The site addressed here on anthranilate phosphoribosyltransferase from Pahsextavirus posed a problem of mixed chemistry. Its helices and loops place hydrophobic side chains beside charged and polar ones, so a binder must cover nonpolar surface while compensating any polar group that it removes from water.

Target sequence: MYTNEMLEQVLTAMLDSGSIHEDTCHALLATNTKMIPRIGKFVEQGTLSIKTANSIMAGLRQLRANR

Starting antibody Fv: VH: EVQLQQSGAEVVRSGASVKLSCTASGFNSTDYEIHWVKQRPEKGLEWIGWIKNKGKTKYVPKFQGKATMTADTSSNTAYLQLSSLTSEDTAVYYCNAIAWVGGEFMDYWGQGTLVTVSA VL: DIVMTQSQKFMSTSVGDRVSITCKASQNVGNFLAWYQQKPGQSPKLMIYSASNRYTGVPDRFTGSGSGTDFTLTISNMQSEDLADYFCQQDKIGNETFGAGTKLELK

Structure prediction before any mutation:
């Protein structure tokens, strides 16, 4: 299960490195849908690149594996 | 089975243009990007840019004016045109398809096309 | 213009060794770092993406580590099929650049 808390942690690290735009982070966090379909919708809409979506997902998986 | 089939080797004259193709098959999704990569033995791998299946492109600045990427979504074929060829354009050119489907990253490469520029 | 530096062009190794290949980015690339393997006459193959994630089908003896500017690809228990060129690649905000590569050779 992926939570908005986990997503925020991943996105904060990506913002710090300049890997994602702040508006995209706010939109992702404001959306109340399941995580994988949510990210997929942003890719379809062109608001996330494939590489960025993959980086977000990799970060989420790593946080889940650390619990 | 996902496959990227690239067009055959080209020997072309300096100053001419060449158009390379990359045909994708076996994808269950139409939302993928085609990246083009140039390889010379002494210069390694150089990213040219990407094209989405809806035609949006991005180029590395050094290849703007040299390279033109286009796509035909009805045939799942991407094209790389190289203009005003010089000996510096002699290289292998790869297409690289990436996609993100259901949380999974997918990365596939064509076999490469050798372009040889003769005087 | 993010320059990716692989300081070792060649590395001599033997089957069973632990090998570490390094890559340094000229700017912070976060975890937007991939490792590719290429054998003579073949196209590159993705091994590691997002700095530390193994791509599908990659043996677990391949481990990626690092973040920001300093990255390492480690091959534990090196096998003969692992002899290849290894390239790092950054994709911060879609401006991809590659390292010059590190060739693993038998001692």
């Amino acid at each position: 299960m992926y939570t908005n808390e986990m997503l925020e942690q991943v996105l904060t690290a990506m913002l710090d490195s300049g890997s994602i735009h702040e508006d995209t982070c706010h939109a992702l966090l404001a959306t109340n849908t399941k995580m994988i379909p949510r990210i997929g919708k942003f890719v379809e809409q062109g608001t996330l690149s494939i590489k960025t979506a993959n980086s977000i997902m990799a970060g989420l998986r790593q946080l889940r594996a650390n619990r | 089975e996902v496959q990227l089939q690239q067009s055959g080797a080209e020997v072309v004259r300096s100053g001419a243009s060449v158009k390379l193709s990359c045909t994708a098959s076996g994808f269950n999704s139409t939302d993928y990007e085609i990246h083009w990569v140039k390889q010379r033995p002494e210069k390694g791998l150089e990213w040219i840019g990407w094209i989405k299946n809806k035609g949006k492109t991005k180029y590395v600045p050094k290849f703007q004016g040299k390279a033109t990427m286009t796509a035909d979504t009805s045939s799942n074929t991407a094209y790389l045109q190289l203009s005003s060829l010089t000996s510096e354009d002699t290289a292998v050119y790869y297409c690289n398809a990436i996609a993100w489907v259901g949380g999974e990253f997918m990365d596939y490469w064509g076999q490469g096309t050798l372009v040889t520029v003769s005087a | 213009d993010i320059v990716m530096t692989q300081s070792q062009k060649f590395m001599s190794t033997s089957v069973g060794d632990r090998v570490s290949i390094t890559c340094k980015a000229s700017q912070n690339v976060g975890n937007f770092l991939a490792w590719y393997q290429q054998k003579p006459g073949q196209s590159p193959k993705l091994m590691i993406y997002s700095a530390s994630n193994r791509y599908t089908g990659v043996p677990d003896r391949f481990t990626g580590s690092g973040s920001g500017t300093d990255f390492t690809l480690t091959i534990s228990n090196m096998q003969s099929e692992d002899l290849a060129d290894y390239f790092c690649q950054q994709d911060k905000i879609g401006n991809e650049t590659f390292g010059a590569g590190t060739k693993l050779e038998l001692k």

All structures and effects on binding were predicted computationally, and none was measured. Residues are numbered sequentially along each chain, without an antibody numbering scheme. Binder residues are labelled VH or VL, and unlabelled residues belong to the target. Each variant was compared with its parent, the best design up to that point.

## VL I93Y

Of the starting design and its VL I93Y variant, the better predicted binder was the starting design, which was kept. VL Ile93 in CDR-L3 had only grazed the loop residues Gly18 and Ser19. With tyrosine, the complex could not be modelled reliably. The larger ring may have fitted poorly beside this loop.

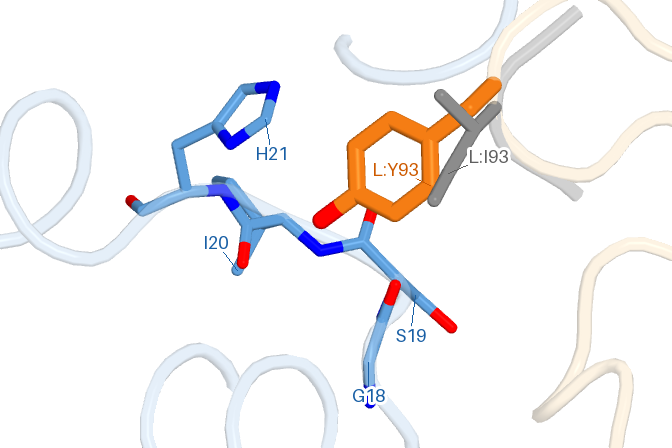
VL I93Y near Gly18, Ser19, Ile20 and His21, with the old side chain in gray, the new one in orange and target residues in blue. Dashes in these pictures mark polar contacts in a single prediction; a bond that most other predictions lack is treated as absent in the text.

## VL D91S

Against the parent, VL D91S was predicted to give a far better binder, and it was carried forward. VL Asp91 in CDR-L3 had lain against Lys51 and formed a salt bridge with it. Serine kept the packing without the charge. Because VL Glu96 also paired with Lys51 in the starting design, a second carboxylate may have cost more in desolvation and repulsion than it returned.

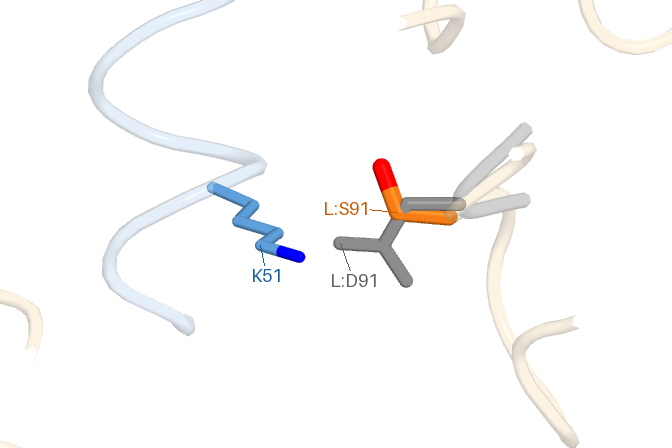
VL D91S beside target Lys51.

## VH G103I and E104Y

Predicted affinity with VH G103I and E104Y was severely compromised, and both were discarded. In the parent, these CDR-H3 positions held Arg61 through a backbone hydrogen bond from VH Gly103 and a salt bridge from VH Glu104. The variant had no dependable binding geometry. Loss of the charge, loss of glycine's backbone freedom, or both could have been responsible.

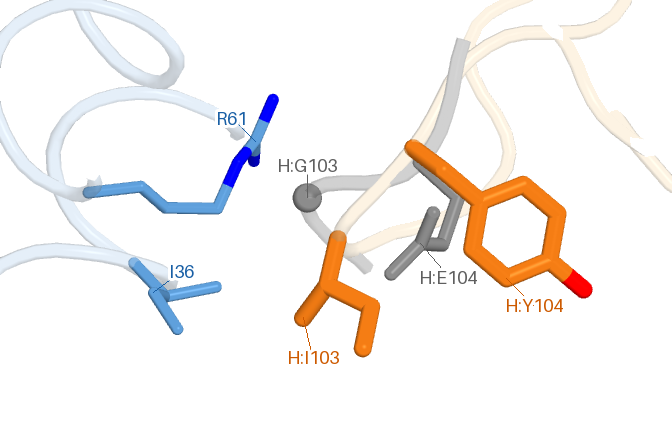
VH G103I and E104Y with target Ile36 and Arg61.

## VH W100L and F105M

With VH W100L and F105M included, the binder was expected to fall far short of the parent, which was retained. VH Trp100 in CDR-H3 had covered a largely nonpolar helical patch of Ile36, Ile39, Gly40, Ile50, Ala53, Asn54 and Met57, which leucine scarcely reached. VH Phe105 had contacted Ile50 and Asn54, whereas methionine kept only Asn54. Removal of the broad indole ring was a plausible cause, although neither change was tested alone.

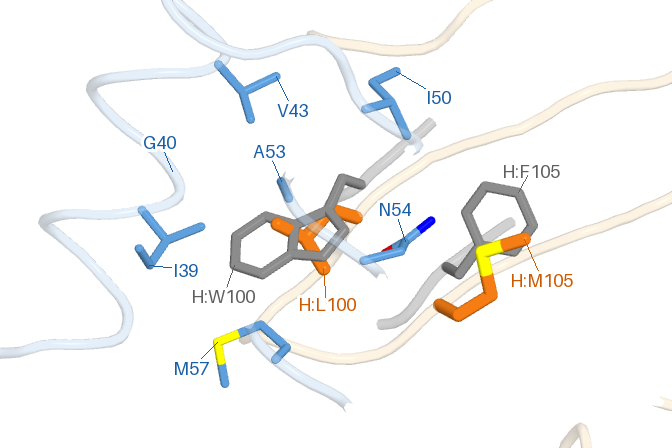
VH W100L and F105M facing target Ile39, Val43, Ile50, Asn54 and Met57.

## VH D31K and I98W

Between the parent and the variant with VH D31K and I98W, the prediction favored the parent, so neither change was adopted. Lysine removed the like-charge pairing of VH Asp31 in CDR-H1 with Glu44, but hardly touched that residue. In CDR-H3, VH Ile98 had rested on Ile50 and Lys51, and tryptophan retained only Ile50. The ring may have been too bulky, but its effect could not be separated from that of the lysine.

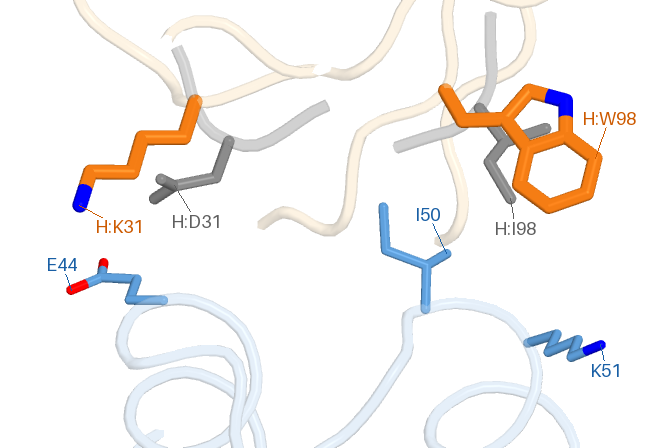
VH D31K and I98W with target Glu44, Ile50 and Lys51.

## VL F32L

VL F32L was predicted to make the Fv a better binder, and this variant became the parent. VL Phe32 in CDR-L1 had contacted Met14, Ser19, Thr52 and Ser55. Leucine kept both serines and reached Lys51, while the neighboring VL Asn31 settled against Ser55. VH Trp100 also exchanged packing against Asn54 for a hydrogen bond. The smaller hydrophobic side chain may have let the loop sit more closely on the helix.

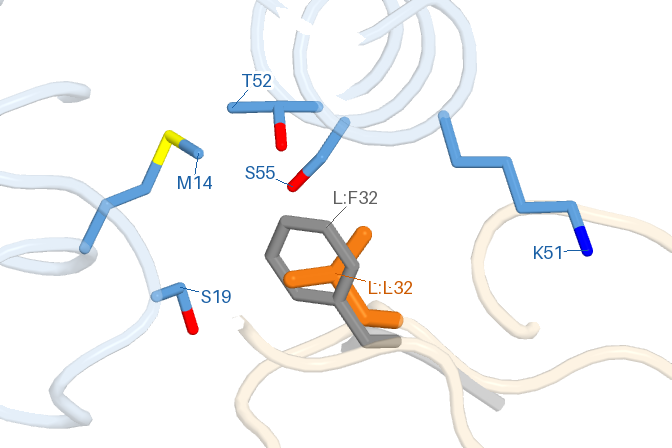
VL F32L among target Met14, Ser19, Lys51, Thr52 and Ser55.

## VL V29K

Computed affinity for VL V29K was compromised, and the change was dropped. At this CDR-L1 position, valine brushed Ser19, and lysine only brushed Ser17 and Ser19. However, VL Asn28 lost its contact with Ser17 and VL Asn31 its hydrogen bond to Ser55, suggesting that valine helped to position the loop.

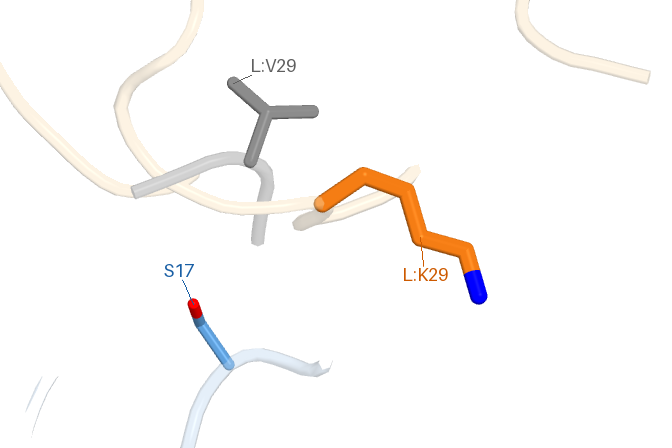
VL V29K near target Ser17.

## VH I98L

A binder carrying VH I98L was expected to track the parent closely, and the parent was kept. Leucine, like isoleucine, lay against Ile50 and Lys51, as suited an isomer of similar hydrophobicity. VL Gln89 gained a hydrogen bond to Lys51, while VL Leu32 lost its packing there.

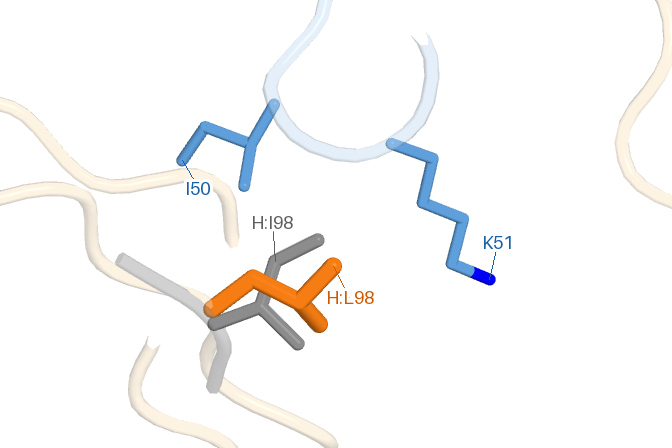
VH I98L against target Ile50 and Lys51.

## VH E33R

Of the parent and the VH E33R variant, the parent was by far the better predicted binder and was retained. VH Glu33 in CDR-H1 had packed against Ile50, and no trustworthy placement was found with arginine. Its greater length or its positive charge, on a face that also presents Lys51, may have been unsuitable.

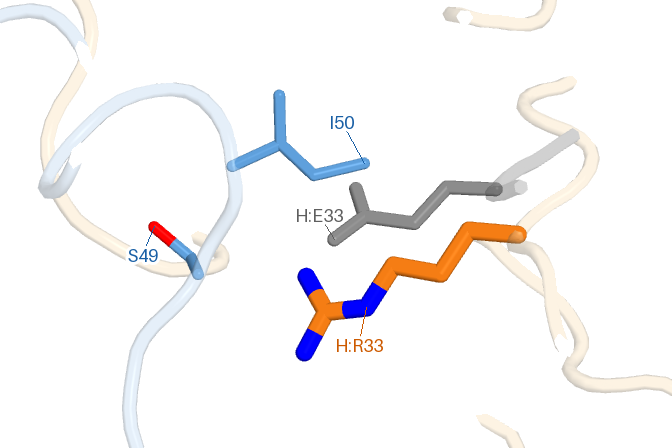
VH E33R, superimposed on the parent's pose, beside target Ser49 and Ile50.

## VH D31I

VH D31I was predicted to leave binding essentially unchanged and was not adopted. Isoleucine removed the negative charge near Glu44 and packed against Val43 and Glu44. This apparently better match brought no clear benefit, perhaps because solvent had already screened the repulsion.

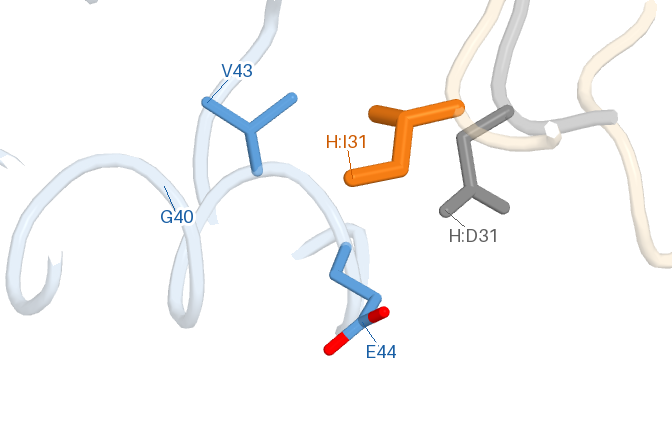
VH D31I with target Gly40, Val43 and Glu44.

## VH I98L and F105M

Predicted affinity with VH I98L and F105M was improved, and both were carried forward. VH Leu98 preserved the contacts with Ile50 and Lys51. VH Met105 kept those that phenylalanine had made with Ile50 and Asn54, and added Lys51. VH Trp100 shifted its packing from Ile36 and Gly40 to Val43 and Asn54, and VL Gln89 hydrogen-bonded to Lys51.

Since VH I98L alone had been neutral on the same parent, the gain pointed to methionine, at least in combination with leucine. Its flexible chain may have conformed better to the aliphatic stem of Lys51.

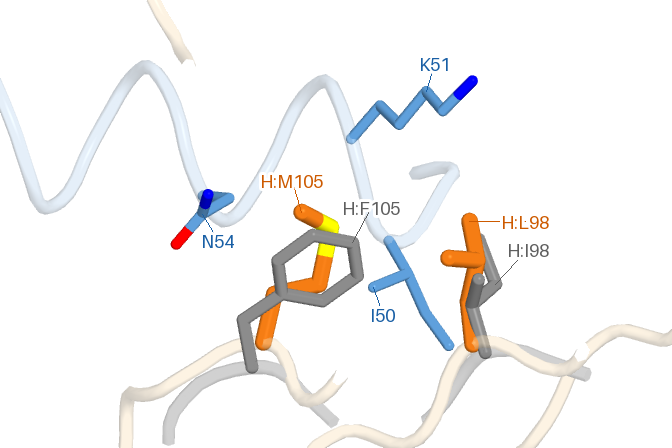
VH I98L and F105M against target Ile50, Lys51 and Asn54.

## VL N95I

With VL N95I included, the binder was expected to match the parent, and the change was set aside. Neither asparagine nor isoleucine at this CDR-L3 position made a persistent contact with the target.

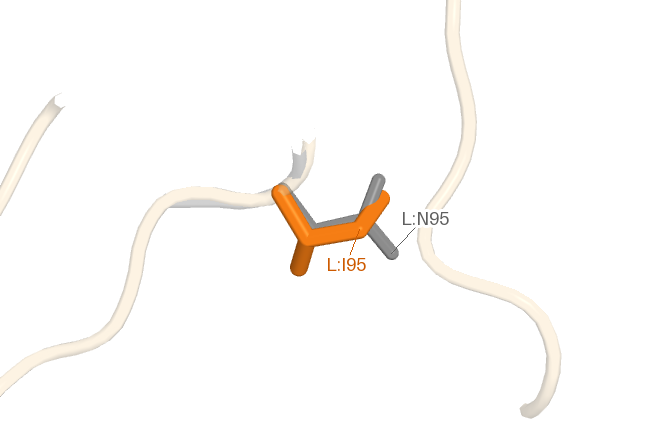
VL N95I, with no target residue near enough to be shown.

## VH K52N and M106F

Between the parent and the variant with VH K52N and M106F, neither was the better predicted binder, so the parent stood. VH Lys52 in CDR-H2 had skimmed Gly46, Leu48 and Ser49, and asparagine skimmed only Gly46. VH position 106 in CDR-H3 had no consistent target contact with either side chain.

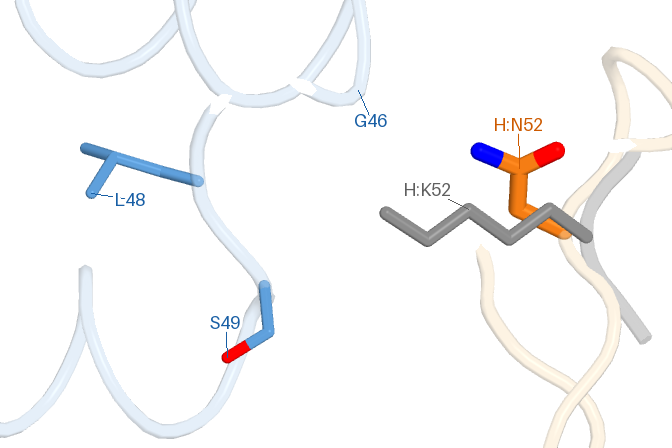
VH K52N near target Gly46, Leu48 and Ser49.

## VH G102S

Against the parent, VH G102S was predicted to leave an equivalent binder, and it was not kept. Glycine and serine both made only glancing contact with Ile36, so this part of CDR-H3 appeared to have room for a small side chain.

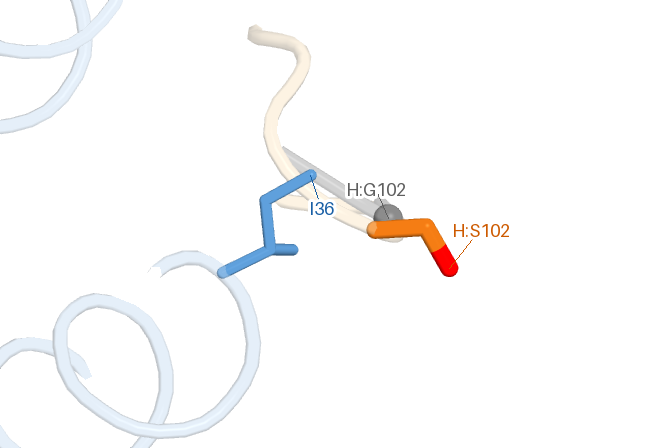
VH G102S beside target Ile36.

## VH N28S and G102S

Modelled affinity with VH N28S and G102S was unaltered, and the pair was not adopted. VH position 28 in CDR-H1 made no lasting target contact before or after the change, and VH Ser102 again only grazed Ile36, as glycine had.

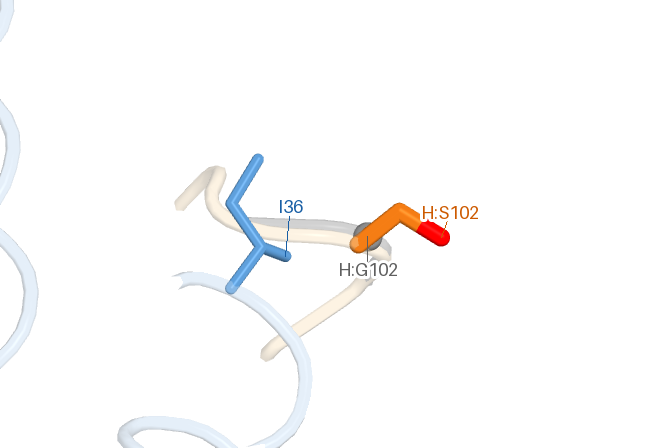
VH G102S in the double variant, near target Ile36.

## VH N28S

Carrying VH N28S alone, the binder was expected to stay level with the parent, which was retained. Neither polar side chain engaged the target steadily, consistent with the preceding variant.

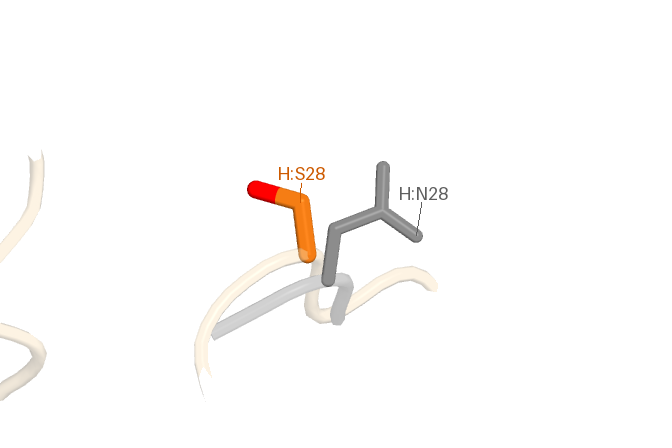
VH N28S, with no target residue within drawing distance.

## VL Y49K and K92R

Of the parent and the variant with VL Y49K and K92R, the better predicted binder was the parent, and both changes were rejected. Framework residue VL Tyr49 had rested against Asn54, and lysine kept this contact while adding a hydrogen bond. In CDR-L3, arginine still packed against Gly18 but lost the hydrogen bond from VL Lys92 to the Ser17 backbone.

VH Glu104 also gained a salt bridge with Arg61, and VL Ser50 a hydrogen bond to Asn54. These additions may not have repaid the loss of the aromatic ring or the backbone bond.

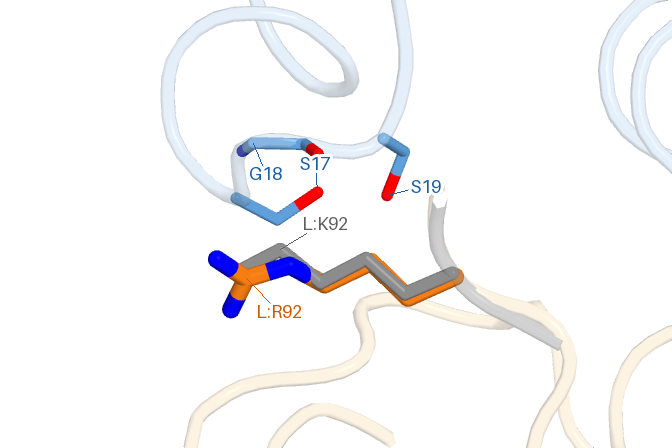
VL K92R beside target Ser17, Gly18 and Ser19.

## Final design and preferences of the site

The best design combined VL D91S and F32L with VH I98L and F105M. It was predicted to bind far better than the starting Fv, through a confidently modelled interface.

Final sequence: VH: EVQLQQSGAEVVRSGASVKLSCTASGFNSTDYEIHWVKQRPEKGLEWIGWIKNKGKTKYVPKFQGKATMTADTSSNTAYLQLSSLTSEDTAVYYCNALAWVGGEMMDYWGQGTLVTVSA VL: DIVMTQSQKFMSTSVGDRVSITCKASQNVGNLLAWYQQKPGQSPKLMIYSASNRYTGVPDRFTGSGSGTDFTLTISNMQSEDLADYFCQQSKIGNETFGAGTKLELK

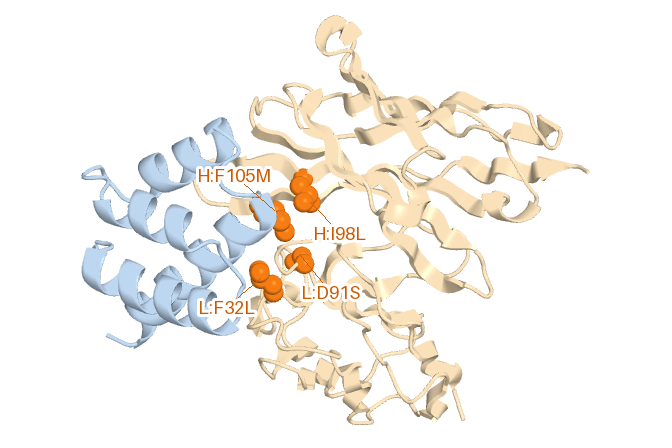
The final complex, with the target in pale blue, the binder in pale orange and side chains that differ from the start as orange spheres.

The predictions favored a hydrophobic center around Ile50, with the broad ring of VH Trp100 extending over Val43, Ala53 and Met57, a medium aliphatic residue at VH 98 and a flexible methionine at VH 105. Lys51 was best served by the carboxylate of VL Glu96 and neutral polar residues at VL 89 and 91. Toward Ser55 and the loop from Ser17 to His21, the preferred set was compact aliphatic residues at VL 29, 32 and 93, with hydrogen bonds from VL Asn31 and VL Lys92.

The predictions disfavored arginine at VH 33, lysine at VL 29, aspartate at VL 91 and tyrosine at VL 93. They also argued against the paired changes that shrank VH Trp100, enlarged VH 98, replaced VH Gly103 and VH Glu104, or replaced VL Tyr49 and VL Lys92. Overall, they favored close fit around Ile50 and Lys51 over the simple addition of salt bridges or hydrogen bonds.